The target was an EthD domain-containing protein from Sphingomonadales: MTVTVITLLKRREGMSREDFRDYYETSHRHIGEKVLSGYATRYVRRFLTPTDGVDQTCDADVVMEIDFPDEATRDACFAAMGDPETIAMIVEDEKKLFDRSRIRTFSVTEAVSDLPPVG

The starting design was an 81-residue minibinder: GVVLTEKQFQEALRDIDAMLTKYLDRVEAKLGKGYDKRAAVLKFFPMVKEFLQEKYGDAKLFYSVFFNLLEIIHDKLKERQ

Predicted starting complex, target first:
């Protein structure tokens, strides 16, 4: 049964949404791919733009999803991140784009409706 | 799953930071500053899980604080270089 971890992240002060997305996808994403390879089945960044055009401080800028095939694989991935060189790589790059006081990580319980086909 | 208030979350992080300080002081006293840092970090993870189980009743909170924990560890190890 797939295990999903959601992390909500906010761009650091002084960074535009465009610059945040560009840095995330050209630099930070590669760190995530390196750390998650061999463990995660999906690594998704969902960049958020408020539909009302209002930039609220309480909003997240990205919903980051990581899917694992099971709890044991998630646990092994998190244990592997305990390497000091890996920790430094992650943390030092996070300081370049995230407000680190706004990092929030969630476990997910998923409920899915069966809906008729479109069309 | 136990949900922490924002105040409880920040309290947990402060307590974990203090736990790490005390733990690394003991490791350095026993082994000197040349200890195996990877091994020390991996031994600290169960200590955090145990703390969260004891204080809040849910060791799975480890995953909720994980990325904050990485920052605490990084900053503490860098400080002690």
């Amino acid at each position: 049964m797939t295990v999903t971890v959601i992390t909500l992240l906010k761009r650091r002060e002084g960074m535009s949404r465009e610059d945040f997305r560009d840095y995330y996808e050209t630099s930070h994403r590669h760190i995530g791919e390196k750390v998650l390879s061999g463990y995660a089945t999906r690594y998704v960044r969902r960049f958020l733009t408020p539909t009302d055009g209002v930039d609220q401080t309480c909003d997240a800028d990205v919903v980051m999803e990581i899917d694992f095939p099971d709890e044991a694989t998630r646990d092994a991935c998190f244990a592997a991140m305990g390497d000091p060189e890996t920790i430094a790589m992650i943390v030092e790059d996070e300081k370049k784009l995230f407000d680190r006081s706004r990092i929030r990580t969630f476990s997910v319980t998923e409920a899915v409706s069966d809906l008729p086909p479109v069309g | 799953g136990v949900v922490l208030t924002e105040k409880q979350f920040q309290e947990a992080l402060r307590d974990i930071d203090a736990m790490l300080t005390k733990y690394l002081d003991r490791v350095e006293a026993k082994l000197g500053k040349g200890y195996d840092k990877r091994a020390a970090v991996l031994k600290f993870f169960p200590m955090v899980k145990e703390f969260l189980q004891e204080k809040y009743g849910d060791a799975k909170l480890f995953y909720s604080v994980f990325f904050n924990l990485l920052e605490i560890i990084h900053d503490k190890l860098k400080e002690r270089q």

The site centred on a mostly helical stretch of the target, from Arg74 to Arg100. The binder's third helix lay against the hydrophobic target residues Phe78, Met81, Ile87, Ile90 and Val91, and reached the charged Glu92, Lys95 and Arg100. Its second helix covered target Gly82, Asp83 and Pro84. All structures and binding outcomes here were computed, with no experimental measurements behind them.

The first trial made the replacement L77F in the binder's third helix, where leucine rested against target Pro84. In the L77F variant, predicted binding was about as strong as in the starting design, which remained the running best. Phenylalanine met the same proline and found no further partner, so its extra bulk apparently had little to offer.

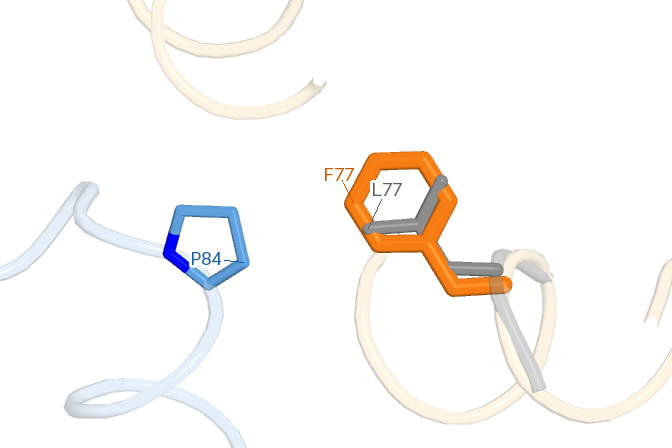
L77F beside target Pro84, with the old side chain in gray, the new one in orange and the target in blue. These views use one predicted model apiece and draw its polar contacts as dashes; the discussion ignores those that don't recur across predictions.

Next came V41S in the second helix, where valine sat against target Gly82. The V41S variant was predicted to bind the target worse. Serine hydrogen-bonded to the Gly82 backbone and touched target Pro84, while binder Leu42 and Ile73 picked up target Gly82 and Ile87, respectively. A hydroxyl must give up water to enter an interface, and the new contacts probably did not make up for that cost and the loss of valine's nonpolar surface.

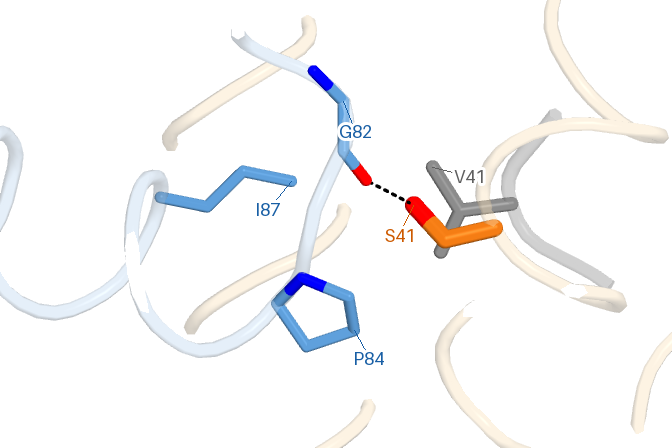
V41S with target Gly82, Pro84 and Ile87.

E71W replaced a third-helix glutamate that lay against target Arg100 and formed a salt bridge with it. This variant was predicted to be affinity-enhancing and became the running best, so the following trials all carried Trp71. Tryptophan contacted target Val91, Glu94, Lys95, Arg100 and Ile103, and hydrogen-bonded to Glu94. Elsewhere, binder Phe9 reached target Arg104, binder Asn68 hydrogen-bonded to the backbone of target Ile103, and binder Asp75 took over the pairing with Arg100. The indole likely suited this spot because it could cover both hydrophobic side chains and the carbon stems of charged ones while still donating a hydrogen bond.

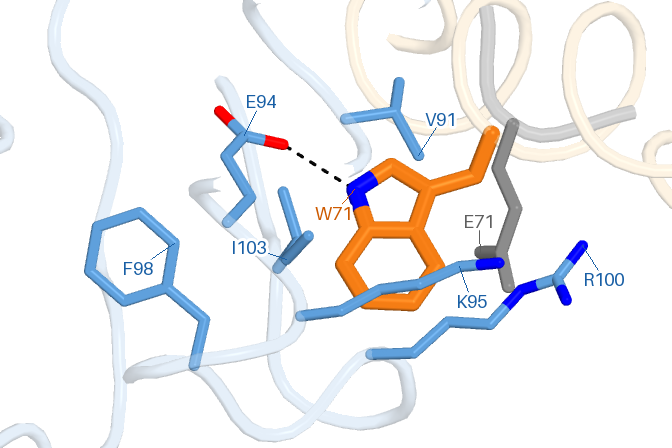
E71W among target Val91, Glu94, Lys95, Phe98, Arg100 and Ile103.

K37E reversed the charge of a second-helix lysine that only grazed target Pro84. Given K37E, the binder was expected to bind much as before, and the lysine stayed. Glutamate also just brushed the proline, suggesting a position too peripheral for charge to matter. A salt bridge appeared elsewhere, between binder Glu6 and target Arg104, without evident benefit.

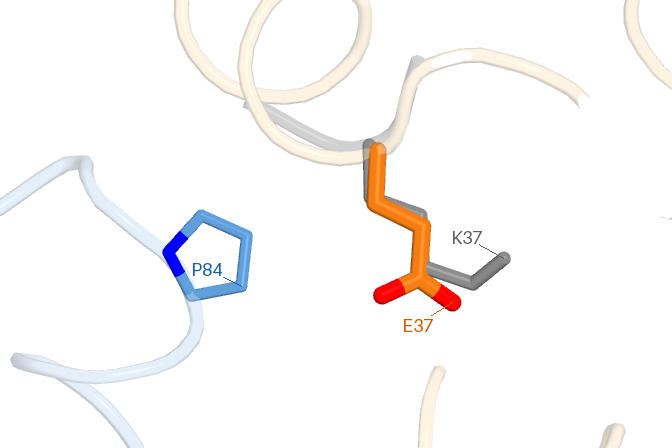
K37E near target Pro84.

L70E put a carboxylate in the third helix, where leucine packed against target Ile87. In the L70E variant, modelled binding was weaker than in the running best. Glutamate still touched Ile87 but lay close to target Glu94. Repulsion between the two acids, along with the cost of placing a charge on a hydrophobic surface, was the likely cause.

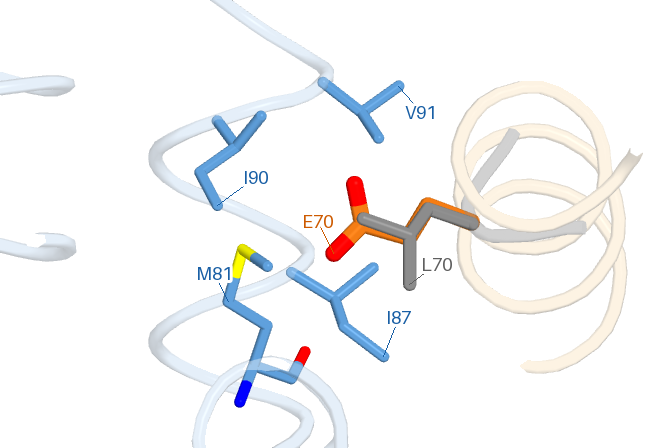
L70E with target Met81, Ile87, Ile90 and Val91.

F45V shrank the second-helix phenylalanine that lay over target Gly82. The F45V variant bound the target worse in the prediction. Valine held no consistent contact, and packing was also lost between binder Arg38 and target Asp83 and between binder Leu42 and target Ala79, although binder Leu70 gained target Ile90. Glycine leaves the backbone open for a flat ring to cover, and valine was probably too short to reach it.

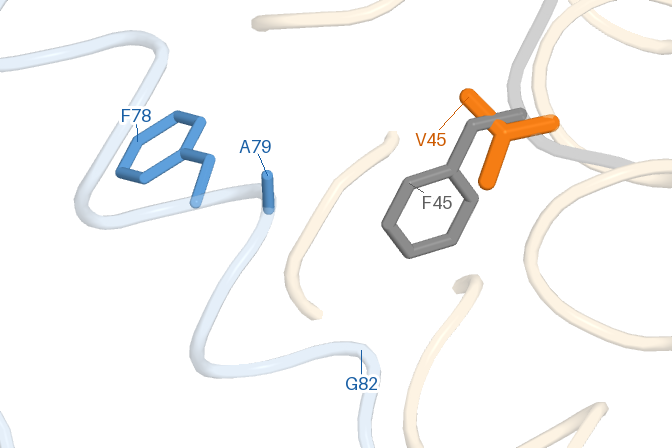
F45V with target Phe78, Ala79 and Gly82.

F45L tried leucine in place of the same ring over target Gly82. This replacement was computed to be affinity-lowering. Leucine only skimmed the glycine, and binder Leu42 again lost target Ala79. A new salt bridge from binder Lys60 to target Glu71 and a contact from binder Phe67 to target Met64 did not compensate. Taken with F45V, this suggested that the position needed the ring's reach or shape as well as its hydrophobicity.

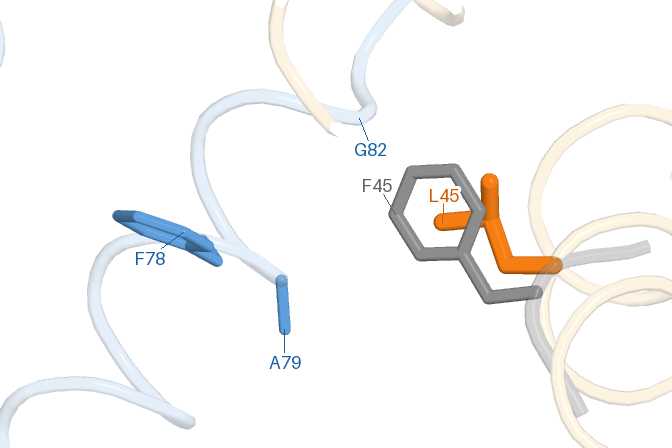
F45L with target Phe78, Ala79 and Gly82.

K37R kept the positive charge on the second-helix residue that brushed target Pro84. With K37R, the binder was predicted to bind about the same, leaving the running best unchanged. Arginine made equally marginal contact, and binder Glu6 again paired with target Arg104. Lysine, glutamate and arginine thus seemed interchangeable at this edge of the site.

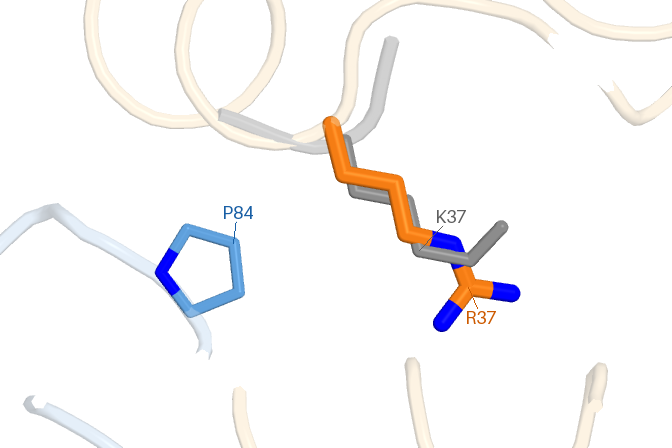
K37R near target Pro84.

A59P changed a third-helix alanine that had no stable contact with the target. In the A59P variant, computed binding was about as strong as in the running best, and the replacement was not kept. Proline did not engage the target either, though the bridge from binder Glu6 to target Arg104 reappeared. Proline often disrupts helices, but it may have been tolerated because it sat early in this one.

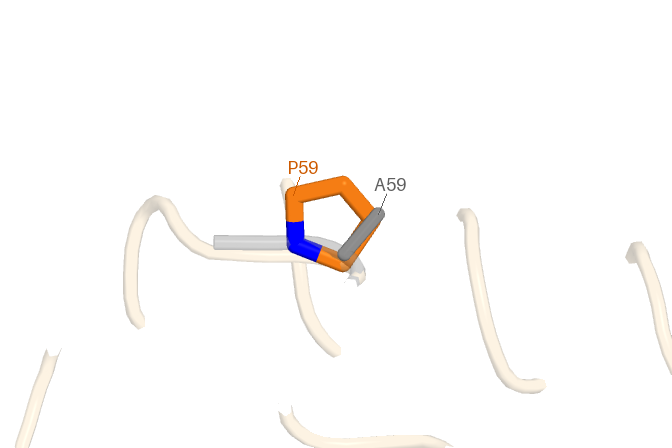
A59P, with no target residue close enough to be drawn.

L70Y placed an aromatic ring in the third helix, where leucine met target Ile87. The L70Y variant was predicted to bind the target far worse. Tyrosine kept Ile87 and added target Met81, so the contacts alone did not explain the large drop. The ring may have been too bulky for the space, or its hydroxyl may have been stranded among nonpolar groups. Both replacements at this position pointed to a need for a moderately sized, nonpolar side chain.

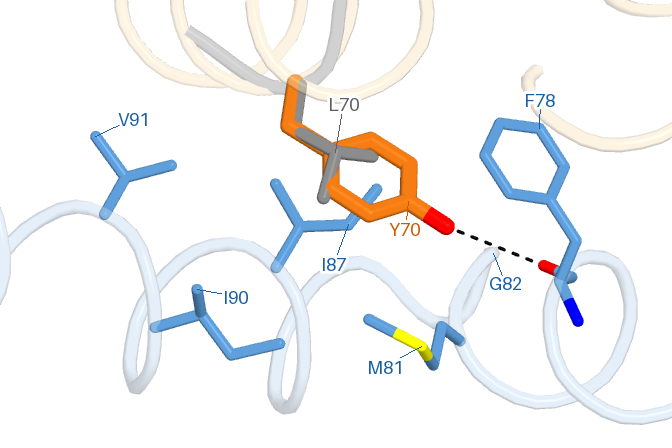
L70Y among target Phe78, Met81, Gly82, Ile87, Ile90 and Val91.

R38K altered a second-helix arginine that leaned on target Asp83 and Pro84 and formed a salt bridge with the aspartate. The prediction classed R38K as affinity-preserving, and arginine was retained. Lysine touched both residues but lost the salt bridge, while binder Glu6 paired with target Arg104. Either the Asp83 bridge contributed little or the other pairing offset its loss.

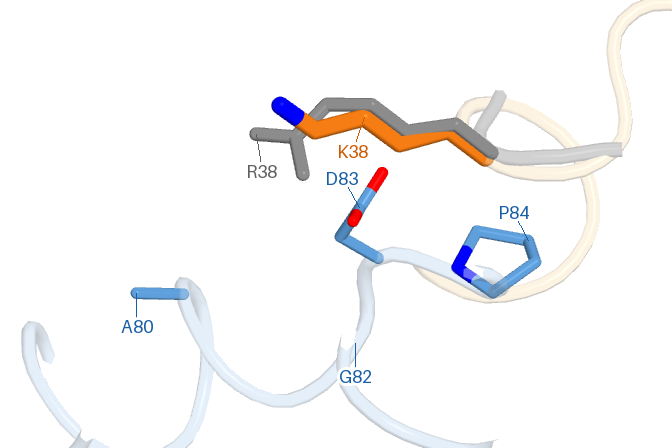
R38K with target Ala80, Gly82, Asp83 and Pro84.

K78Q neutralised a lysine late in the third helix that formed a salt bridge with target Glu92. Given K78Q, the binder was expected to hold the target about equally well, so the running best stood. Glutamine scarcely reached Glu92, and binder His74 lost its hydrogen bond to that residue too. These polar links were probably worth little, as is common where water competes for them.

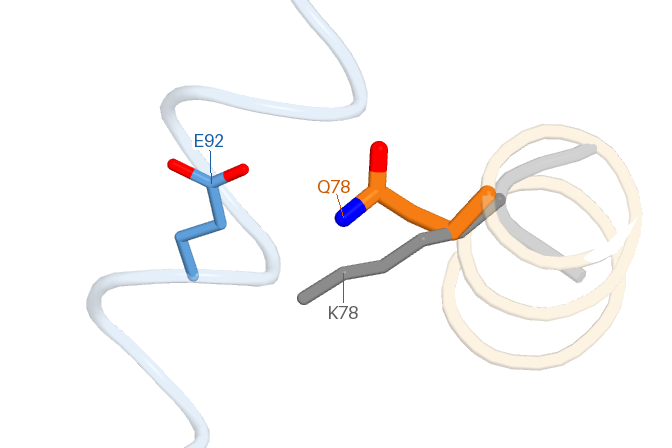
K78Q beside target Glu92.

L42F enlarged a second-helix leucine that rested on target Ala79. In the L42F variant, predicted binding roughly matched that of the running best, which kept its leucine. Phenylalanine found no lasting contact. Binder Lys37 settled against target Pro84, while binder His74 and Lys78 lost their polar links to target Glu92. The Ala79 contact therefore looked dispensable, which also made its loss a less likely explanation for the Phe45 results.

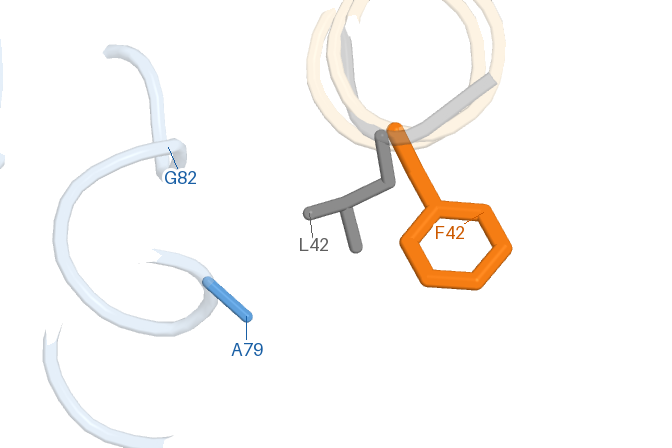
L42F with target Ala79 and Gly82.

F66L removed a third-helix ring that packed against target Phe78 and Met81. The F66L variant was modelled as binding the target worse. Leucine kept Phe78 but no longer reached Met81. Aromatic rings interact well with both other rings and methionine sulfur, and the smaller side chain likely left this hydrophobic patch less completely covered.

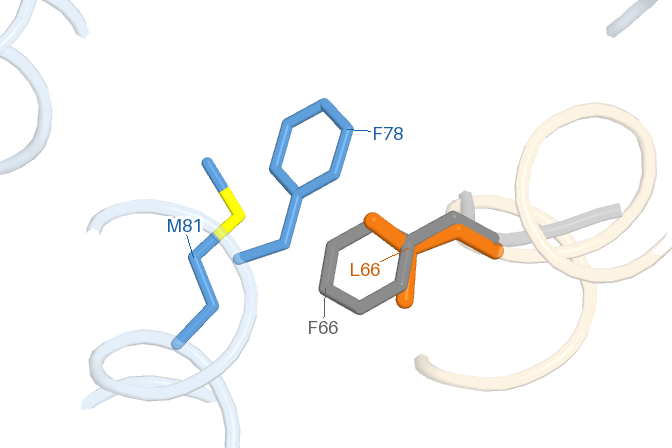
F66L with target Phe78 and Met81.

D75E lengthened the binder's third-helix aspartate that formed salt bridges with target Lys95 and Arg100. This variant was computed to be affinity-preserving and was not carried forward. Glutamate kept the Lys95 bridge, lost the one to Arg100 and approached the like charge of target Glu92. Binder Arg38 also lost its bridge to target Asp83. The contacts looked poorer than the outcome, again suggesting that individual surface charge pairs mattered little.

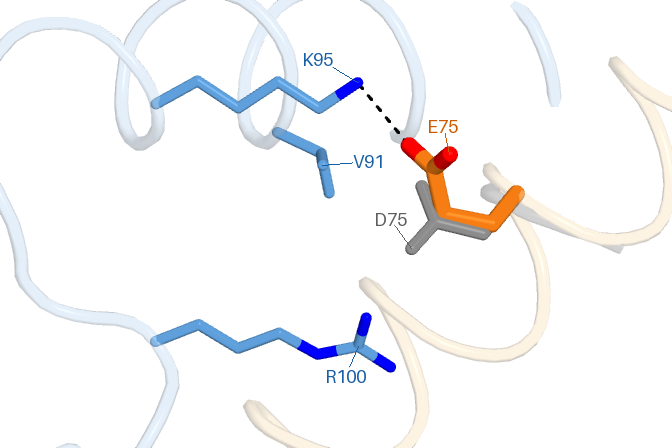
D75E with target Val91, Lys95 and Arg100.

L77Y returned to the third-helix leucine resting against target Pro84. With L77Y, the binder was predicted to bind much as it had, and leucine stayed. Tyrosine lay on the same proline, and binder Glu6 paired with target Arg104. As with phenylalanine earlier, a ring seemed to add nothing to what leucine already supplied.

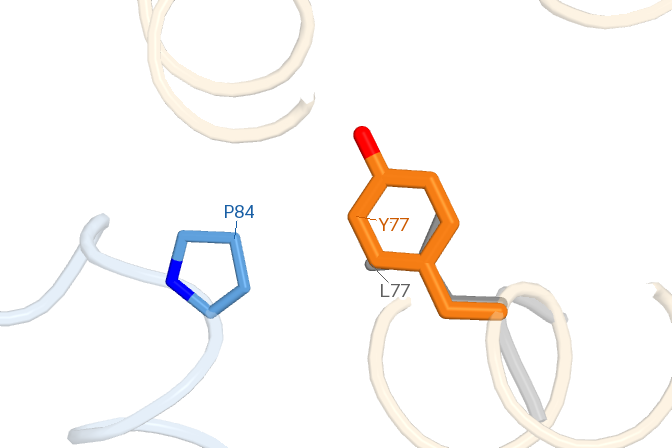
L77Y beside target Pro84.

T21E added a negative charge to the first helix, at a threonine with no persistent target contact. In the T21E variant, modelled binding was about as strong as in the running best, which was kept. Glutamate also stayed off the target, presumably facing solvent, and the only added contact was the recurring bridge from binder Glu6 to target Arg104.

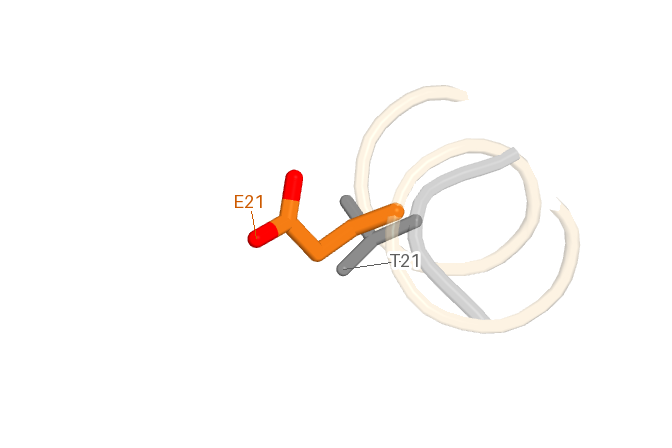
T21E, with no target residue near enough to be shown.

S64E replaced a third-helix serine that only just reached Thr105, on a strand of the target. The S64E variant was predicted to bind the target better and became the running best. Glutamate packed against Thr105, and binder Glu6 formed its salt bridge with target Arg104. That bridge had appeared in several variants that did not improve, so the longer side chain's reach to the strand was the more plausible reason. Glu64 formed no salt bridge itself, leaving the role of its charge unclear.

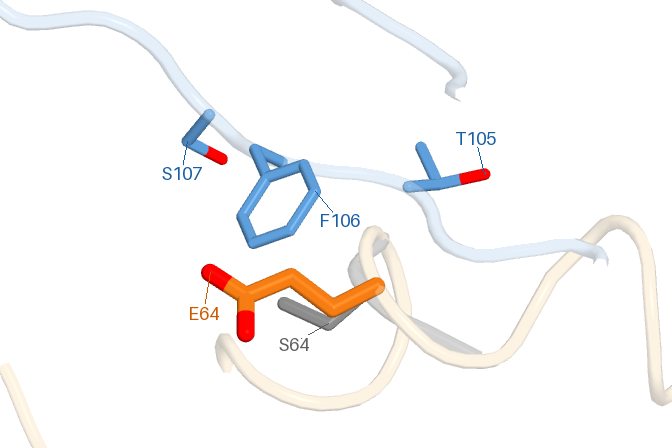
S64E with target Thr105, Phe106 and Ser107.

The best design overall carried E71W and S64E. It was predicted to bind far better than the starting design, and its interface was modelled with confidence.

Its sequence was: GVVLTEKQFQEALRDIDAMLTKYLDRVEAKLGKGYDKRAAVLKFFPMVKEFLQEKYGDAKLFYEVFFNLLWIIHDKLKERQ

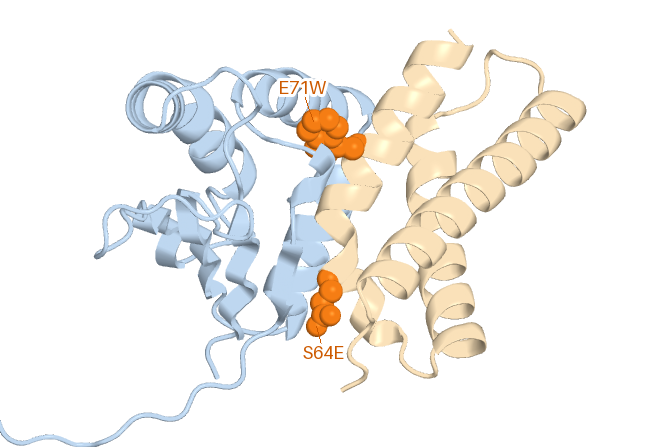
The whole final complex, with the target in pale blue, the binder in pale orange and the side chains that differ from the start as orange spheres.

For this target, the predictions favored a closely fitted hydrophobic centre, with binder Phe66 on target Phe78 and Met81, binder Leu70 on target Ile87, and binder Phe45 over target Gly82. Around that centre, they rewarded third-helix side chains that reached more of the target. Tryptophan at binder position 71 spanned target Val91, Glu94, Lys95, Arg100 and Ile103 and added a hydrogen bond, while the longer glutamate at position 64 extended the interface along the strand at target Thr105.

The predictions were largely indifferent to the replacements tried at binder positions 37, 38, 42, 75, 77 and 78, and at positions 21 and 59 outside the interface. Gaining or losing a salt bridge was, by itself, a poor guide to the outcome. What they disfavored was swapping the rings at binder positions 45 and 66 for smaller aliphatic side chains, trading the nonpolar Val41 for serine, and replacing Leu70 with an acid or, above all, a bulky tyrosine.